The target is the outer membrane protein assembly factor BamC, from Pseudomonadota.

Target sequence: MNNSCCRSLAIASLCILLVGCYKAFPPVKSANVTHWQDGKPQATAQQLDPEQVKKLSDWLQSHRWGWHPVMATYQPSRLVWINHADDTKTSANLMKKVITVGQHQRSLSETESQELHSIIGAQEGG

Starting nanobody, numbered sequentially along the chain: DVQLVESGGGVVQPGGSLRLSCVASGYDSFYWTYGWYRQAPGKEREKVAHIVGQIGPIYADSAKGRFTISRDESKNTVYLQMNSLRPEDTAAYYCRAENILTRESYWGQGTLVTVSS

Backbone model:
């Protein structure tokens, strides 16, 4: 299924679709990561250091398009437990080709997936 | 300390439904997982369903399609809606809370579910 987020080409119908694909998350203040397999955490949670927090926050701030409401139930993979600068909290599930953040999901290019996995402290392949 | 109190168990015929409730004192939806487990006589306790942070629910194979776990944060309550009940669902059902950061966990005292004709 091709679920690409439409970019506006000056058509009113496309502008409506693009509004539904946009999401701005608050900046990240702190985060913890758990690695999951078969519904079980594989190790204790690891707190992201300040550099990882900044990179994650910047990534979310620079990738505001392509978000849709969560469309499936996903098994936990690399769960990021985010405390935002405004004290709201969200859980993010980082998978190979999809990330969920709260109630939103976004498809990931190979490059985007590698970037996020590197930030979290684990490459996509490991 | 987290205290968990289950309710909603009872006797029901096969094909029936029950809704279990777990009221948590000290409820916190972040950093805590909440789940339902069950233990049939002579068997080990097994996971039925749980909610991990704000991620969607995870179900055991035996529960998929029949059971729904949910929560109401305003009531500090986690629910297990059990539909299409079978005699093999007969067990004591327990609520569990676990802190993902510390791995500290708490159990409720359980509520009995009996499915028989």
């Amino acid at each position: 299924m091709n679920n690409s987020c439409c970019r506006s080409l000056a058509i009113a119908s496309l502008c409506i679709l693009l509004v539904g694909c946009y999401k701005a998350f608050p900046p990240v203040k702190s985060a913890n990561v758990t690695h999951w397999q078969d519904g079980k955490p594989q190790a204790t949670a690891q707190q992201l250091d300040p550099e990882q927090v900044k990179k994650l926050s910047d990534w979310l701030q620079s990738h505001r398009w392509g978000w849709h409401p969560v469309m499936a139930t996903y098994q936990p993979s690399r769960l990021v437990w985010i405390n935002h600068a405004d004290d709201t909290k969200t859980s993010a599930n980082l998978m190979k080709k999809v990330i969920t953040v709260g109630q939103h999901q976004r498809s990931l290019s190979e490059t985007e997936s590698q970037e996020l996995h590197s930030i979290i402290g684990a490459q996509e392949g490991g | 300390d987290v205290q968990l109190v289950e309710s909603g168990g009872g006797v029901v015929q096969p094909g029936g439904s029950l809704r279990l409730s777990c009221v948590a004192s000290g409820y916190d939806s972040f950093y805590w997982t909440y789940g339902w487990y069950r233990q049939a006589p002579g068997k080990e306790r097994e996971k039925v369903a749980h909610i991990v942070g704000q991620i969607g629910p995870i179900y055991a194979d035996s529960a998929k399609g029949r059971f729904t776990i949910s929560r109401d944060e305003s009531k500090n309550t986690v629910y297990l809606q059990m539909n299409s009940l079978r005699p093999e669902d007969t067990a004591a059902y327990y609520c569990r809370a676990e802190n993902i950061l510390t791995r500290e966990s708490y159990w409720g005292q359980g509520t009995l579910v009996t499915v028989s004709s």

Every structure and binding effect described here is a model's prediction, at best an informed guess, and none is measured.

## Reworking CDR2

How does the starting nanobody, our first reference, respond to p.His50Glu/p.Val52Leu/p.Gly53Glu/p.Ile55Phe? Computed binding goes down. Leu52 and Phe55 largely keep their predecessors' contacts, but Glu50 gives up His50's packing on target Trp36, and Glu53 finds no steady partner. Binder Gln54 also loses hydrogen bonds to target Lys89 and Ser91. Two carboxylates may suit this largely hydrophobic patch poorly.

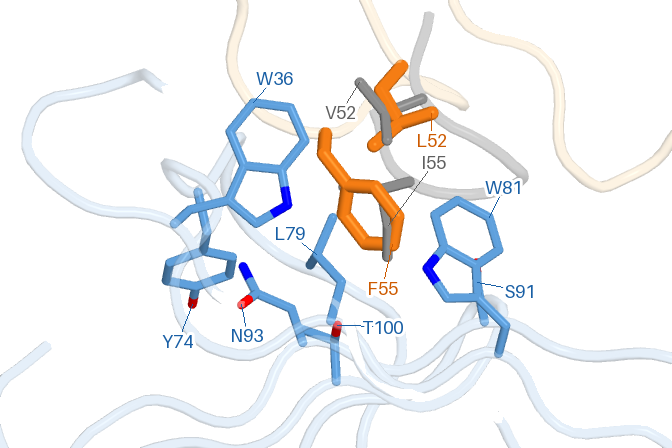
Mutations p.Ile55Phe/p.Val52Leu near target Trp36, Leu79, Trp81 and Asn93, with old side chains gray, new ones orange and target residues blue. The close-ups each come from a single predicted structure, whose polar contacts are dashed; the text follows the consensus of the predictions, so the two can differ.

## Positions 30 and 53

What happens with p.Phe30Val/p.Gly53Ser? The variant is predicted to bind far worse. In the reference, binder Phe30 lies against target Trp81, Ile82, Lys89 and Thr90, while Gly53 grazes Trp81 and Ser91. The model cannot place the variant reliably, so lost ring packing and crowding at position 53 are only possible explanations.

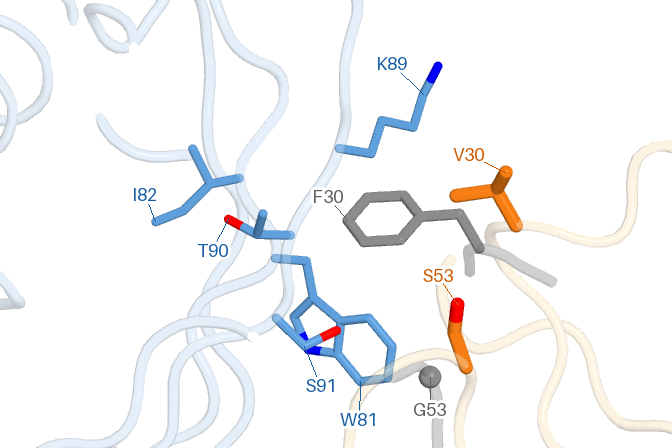
Mutations p.Phe30Val/p.Gly53Ser, overlaid on the earlier pose, near target Trp81, Lys89 and Ser91.

## An amide in CDR3

Does p.Thr102Asn make a difference? Yes, computed binding goes up, and this variant becomes the reference. Thr102 has no steady partner and Asn102 only brushes target Thr44, which explains little. The gain may be indirect: binder Thr33 now rests on target Trp36, Ile55 reaches target Pro76, and framework Lys47 hydrogen-bonds to the backbone of target Gly39.

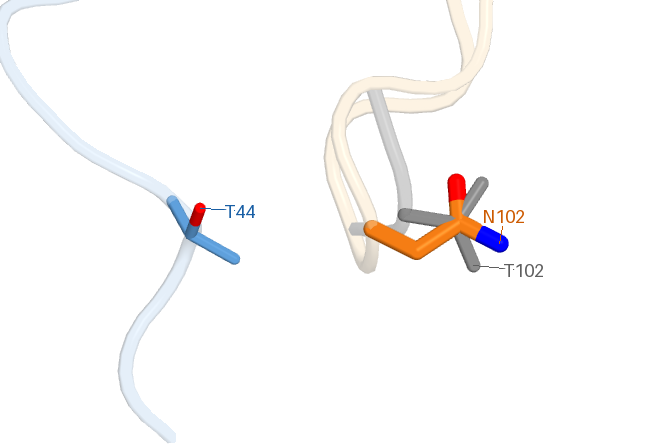
Mutation p.Thr102Asn beside target Thr44.

## Positions 52 and 54

Where does p.Val52Met/p.Gln54Leu lead? To a steep fall in computed binding. In the reference, binder Val52 nestles against target Trp36, Leu79 and Trp81, and Gln54 hydrogen-bonds to the target backbone at Lys89 and Ser91. Methionine may be too long, and leucine's side chain cannot form hydrogen bonds, but without a trustworthy pose these remain guesses.

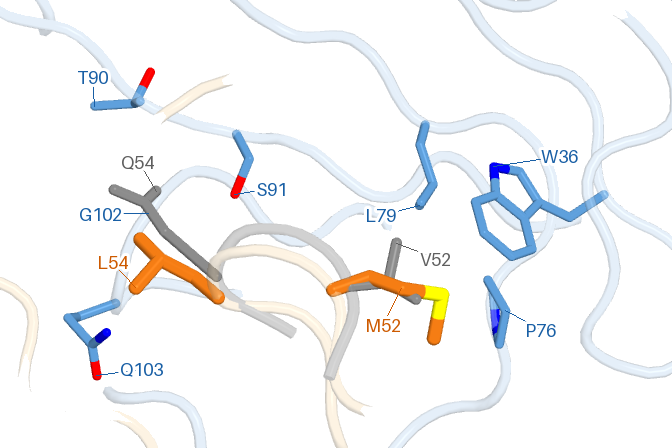
Mutations p.Gln54Leu/p.Val52Met near target Trp36, Leu79, Ser91 and Gln103.

## One carbon fewer

What does p.Ile100Val do? Computed binding stays about level, and the reference is unchanged. Like isoleucine, valine packs against target Thr34 and Trp81 and makes a backbone hydrogen bond with target Ala45. The extra carbon appears dispensable.

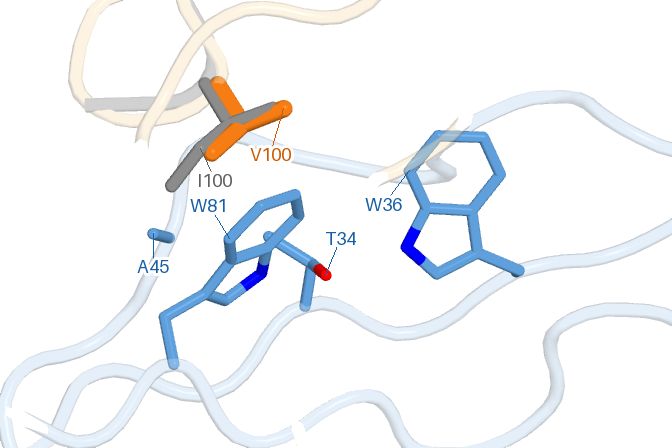
Mutation p.Ile100Val among target Thr34, Trp36, Ala45 and Trp81.

## CDR1 with position 55

How does p.Asp28Gln/p.Phe30Asn/p.Tyr31Trp/p.Ile55Val fare? It is predicted to bind much worse. Trp31 broadens its contact from target Trp81 to Ile82, Asn83 and Lys89, and Val55 trades target Pro76 for Leu79. However, Gln28 loses a faint contact with target Lys89, and Asn30 keeps none of Phe30's packing. The missing ring is a plausible cause, though not an isolated one.

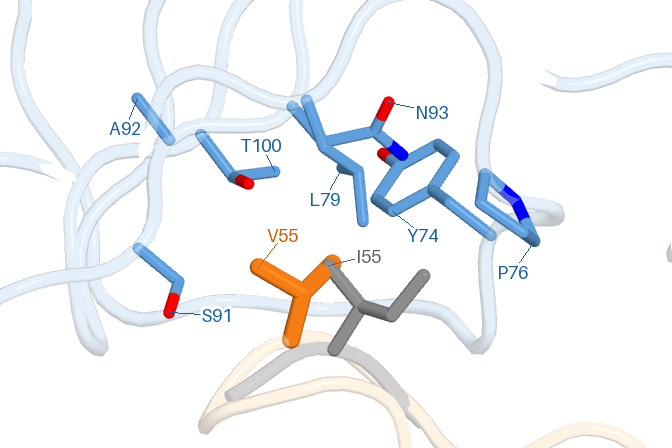
Mutation p.Ile55Val near target Pro76, Leu79 and Asn93.

## A charge at position 55

What comes of p.Ile55Glu alone? Computed binding drops. Ile55 packs on target Pro76 and Asn93, whereas Glu55 leaves Pro76, touches Leu79 and hydrogen-bonds to Asn93 and Thr100. Binder Lys47 also loses its bond to target Gly39. The new hydrogen bonds may not repay the cost of pulling a charge out of water.

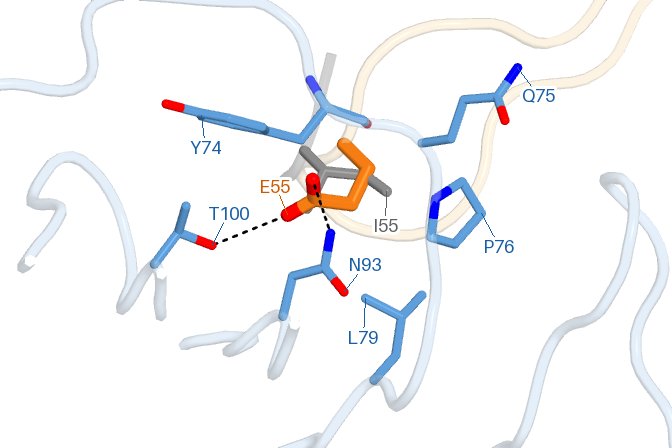
Mutation p.Ile55Glu near target Pro76, Leu79, Asn93 and Thr100.

## Positions 100 and 103

What about p.Ile100Val/p.Arg103Leu? This pair is predicted to bind better, and both mutations enter the reference. Arg103 packs only on target Thr44, while Leu103 also covers Pro41 and Ala43, whose nonpolar surfaces suit a hydrocarbon side chain. Binder Tyr31 gains a hydrogen bond to target Asn83. Since Val100 keeps its contacts and is neutral alone, leucine probably supplies the improvement.

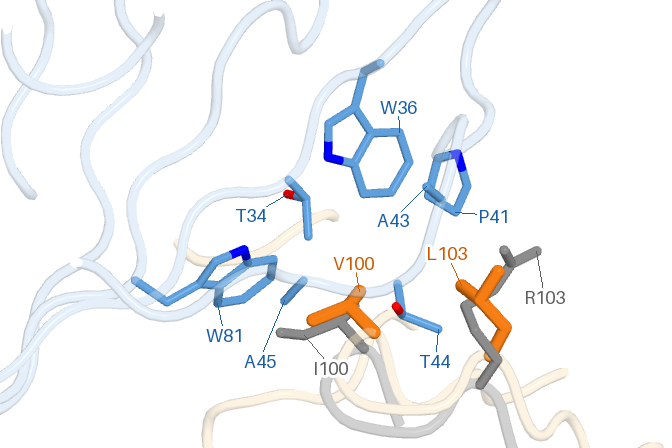
Mutations p.Ile100Val/p.Arg103Leu near target Trp81, Pro41, Ala43 and Thr44.

## CDR2 with position 98

What follows from p.Ile55Val/p.Pro57Thr/p.Ile58Phe/p.Glu98Leu? Computed binding rises, and all four mutations join the reference. Val55 shifts from target Pro76, Leu79 and Asn93 to Val70 and Thr100. Thr57 packs on target Thr73, which proline only skims, and both Val55 and Thr57 form backbone hydrogen bonds with target Tyr74. Replacing proline frees a backbone NH, which may permit this pairing.

Phe58 sits on target Asp38 and Gly39, where Ile58 meets Gln75 and Pro76. Leu98 keeps the contact with target Pro41 while shedding a charge. No single mutation can claim the gain.

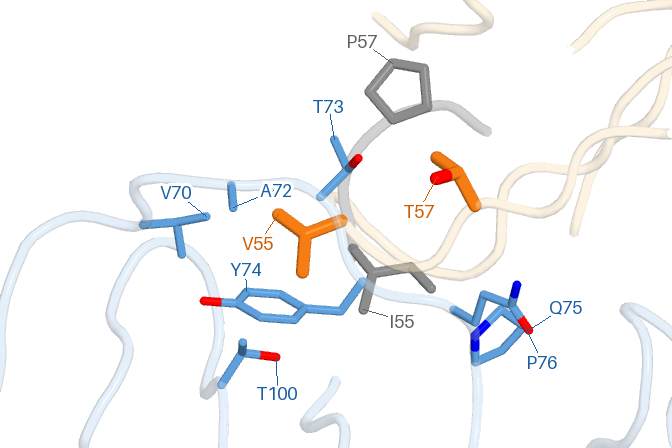
Mutations p.Ile55Val/p.Pro57Thr along target Val70, Thr73, Tyr74 and Thr100.

## Positions 31 and 56

How is p.Tyr31Asn/p.Gly56Tyr received? Computed binding falls sharply. Asn31 keeps a hydrogen bond to target Asn32 but loses Asn83 and Trp81. Where Gly56 makes only light contact, Tyr56 presses on target Tyr74, Pro76, Leu79 and Asn93 and hydrogen-bonds to Asn93 and Thr100. Its bulk may displace its neighbors, as binder His50 loses target Trp36 and Val52 loses target Pro76.

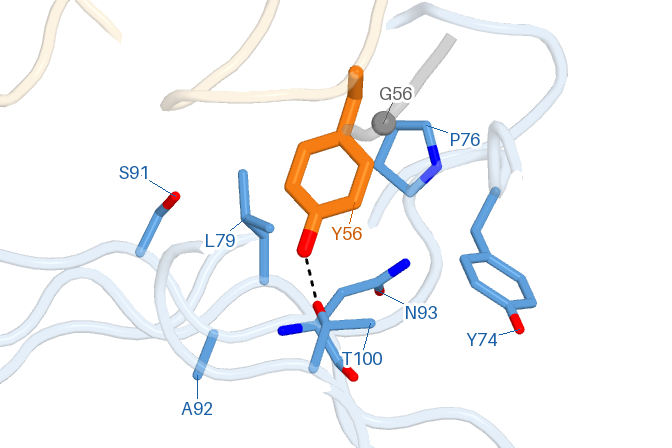
Mutation p.Gly56Tyr among target Tyr74, Pro76, Leu79, Asn93 and Thr100.

## Position 56 with CDR3

And p.Gly56His/p.Leu98Gln/p.Leu101Ile/p.Asn102Arg? This variant is predicted to bind far worse. His56 packs on target Pro76 and Asn93 and hydrogen-bonds to target Thr100, which binder Val55 no longer covers. Gln98 loosens the contact with target Pro41, Ile101 settles on target Asn32, and Arg102 remains peripheral. Crowding at position 56 would fit both substitutions tried there, though neither comes alone.

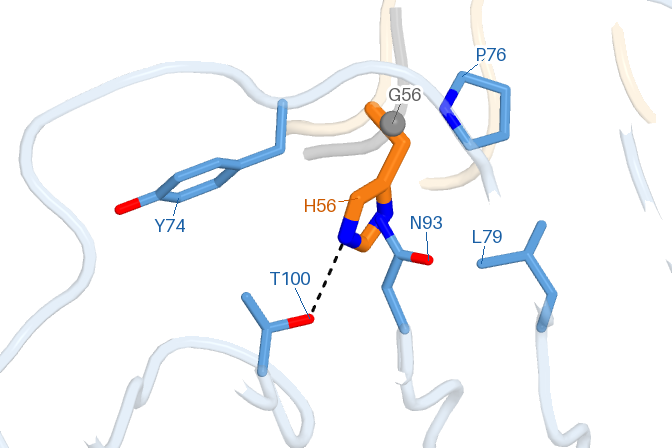
Mutation p.Gly56His near target Pro76, Asn93 and Thr100.

## Changes across three loops

What is the effect of p.Phe30Ile/p.His50Gly/p.Leu98Val/p.Asn102Arg? Computed binding goes down a long way. Of Phe30's target partners, Trp81, Lys89, Thr90 and Ser91, Ile30 keeps only Lys89. Gly50 loses target Trp36 and a hydrogen bond to Gly39, Val98 no longer holds target Pro41, and Arg102 still just grazes target Thr44. Three smaller side chains probably leave too much surface uncovered.

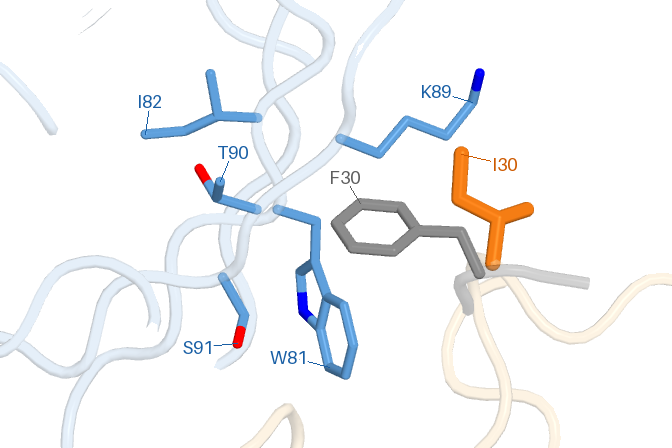
Mutation p.Phe30Ile near target Trp81, Lys89, Thr90 and Ser91.

## Two tyrosines

How does p.His50Tyr/p.Leu101Tyr compare? It is predicted to bind much worse. Tyr101 turns faint contacts into packing on target Asn32 and Ala45, with a hydrogen bond to Asn32. Tyr50 keeps target Trp36 but lacks histidine's bond to the Gly39 backbone, and binder Val100 slips off Trp36. Either larger side chain could be disturbing the fit.

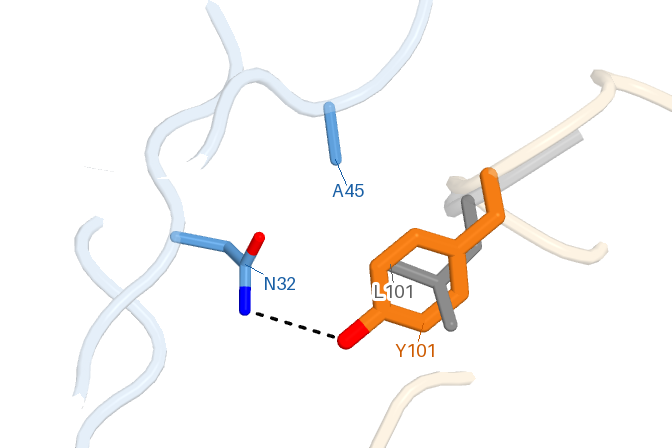
Mutation p.Leu101Tyr beside target Asn32 and Ala45.

## A methyl at position 53

What changes with p.Gly53Ala? Computed binding declines. Ala53 gains a backbone hydrogen bond to target Ser91, and binder Gln54 regains one to target Lys89. Yet binder Thr33, His50 and Val52 lose their packing on target Trp81, Trp36 and Pro76, respectively. Even a methyl seems to shift the loop, consistent with the earlier variants carrying glutamate or serine here.

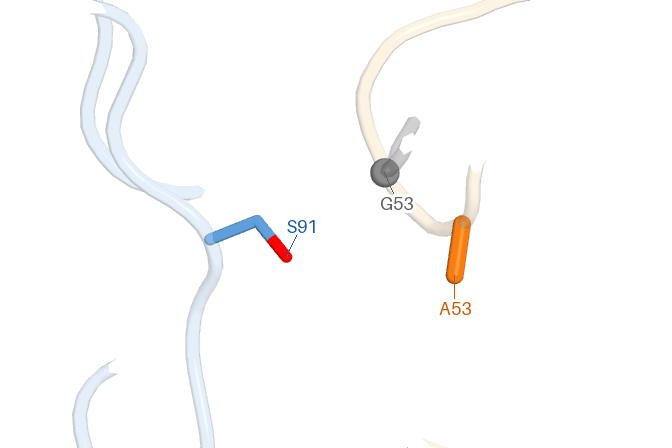
Mutation p.Gly53Ala beside target Ser91.

## Leucine at position 30

What does p.Phe30Leu do by itself? It is predicted to bind worse. Leu30 retains target Lys89 but loses Trp81, Thr90 and Ser91, and binder Tyr31 loses its hydrogen bond to target Asn83. Hydrophobicity alone seems insufficient: the broad, flat ring probably matters, as the variants with valine, asparagine and isoleucine also suggest.

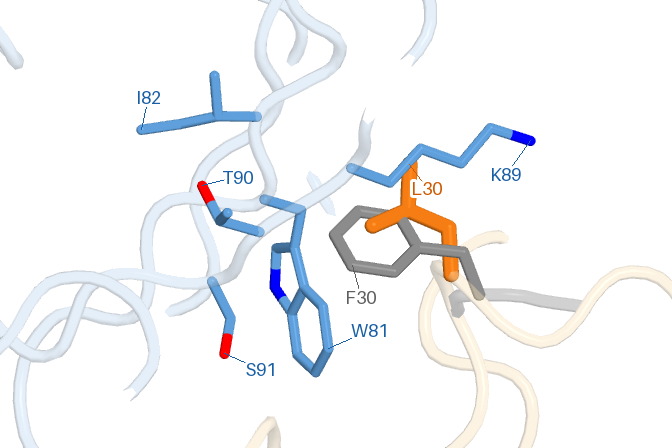
Mutation p.Phe30Leu near target Trp81, Lys89, Thr90 and Ser91.

## What the predictions favor

The best design carries p.Ile55Val/p.Pro57Thr/p.Ile58Phe/p.Glu98Leu/p.Ile100Val/p.Thr102Asn/p.Arg103Leu. It is predicted to bind far better than the start, with a confidently modelled interface.

Final sequence: DVQLVESGGGVVQPGGSLRLSCVASGYDSFYWTYGWYRQAPGKEREKVAHIVGQVGTFYADSAKGRFTISRDESKNTVYLQMNSLRPEDTAAYYCRALNVLNLESYWGQGTLVTVSS

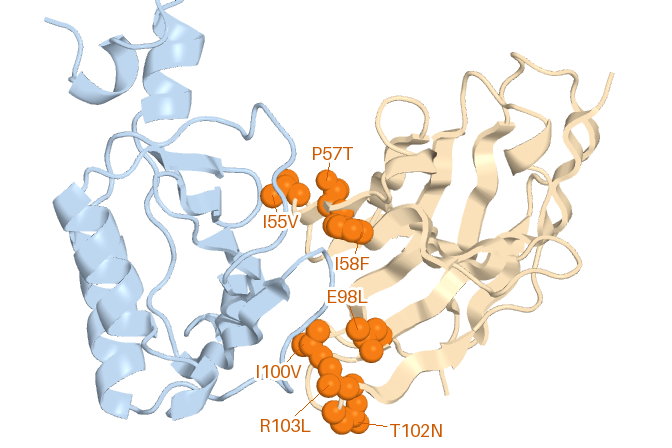
The final complex, with the target pale blue, the binder pale orange and side chains that differ from the start as orange spheres.

The predictions favor a binder that covers target Trp36 and Trp81, using aromatic rings at Phe30 and Tyr31 and compact side chains at Thr33, Val52 and Val100, where isoleucine also serves. Binder His50 combines packing on target Trp36 with a hydrogen bond to the Gly39 backbone, which Lys47 also engages. Binder Gln54 offers a polar partner to target Gln103.

Around this core, they favor nonpolar Leu103 on the target loop from Pro41 to Thr44, and Asn102 over threonine, for unclear reasons. Four binder residues are supported only as a group: Val55 and Thr57 pairing with the backbone of target Tyr74, Phe58 over target Asp38 and Gly39, and Leu98 on target Pro41.

The models argue against shrinking binder Phe30, placing glutamate at position 55, or adding a side chain at Gly53 and, less certainly, at Gly56. Replacing His50 also looks risky. New hydrogen bonds do not appear to help when they cost the packing already in place.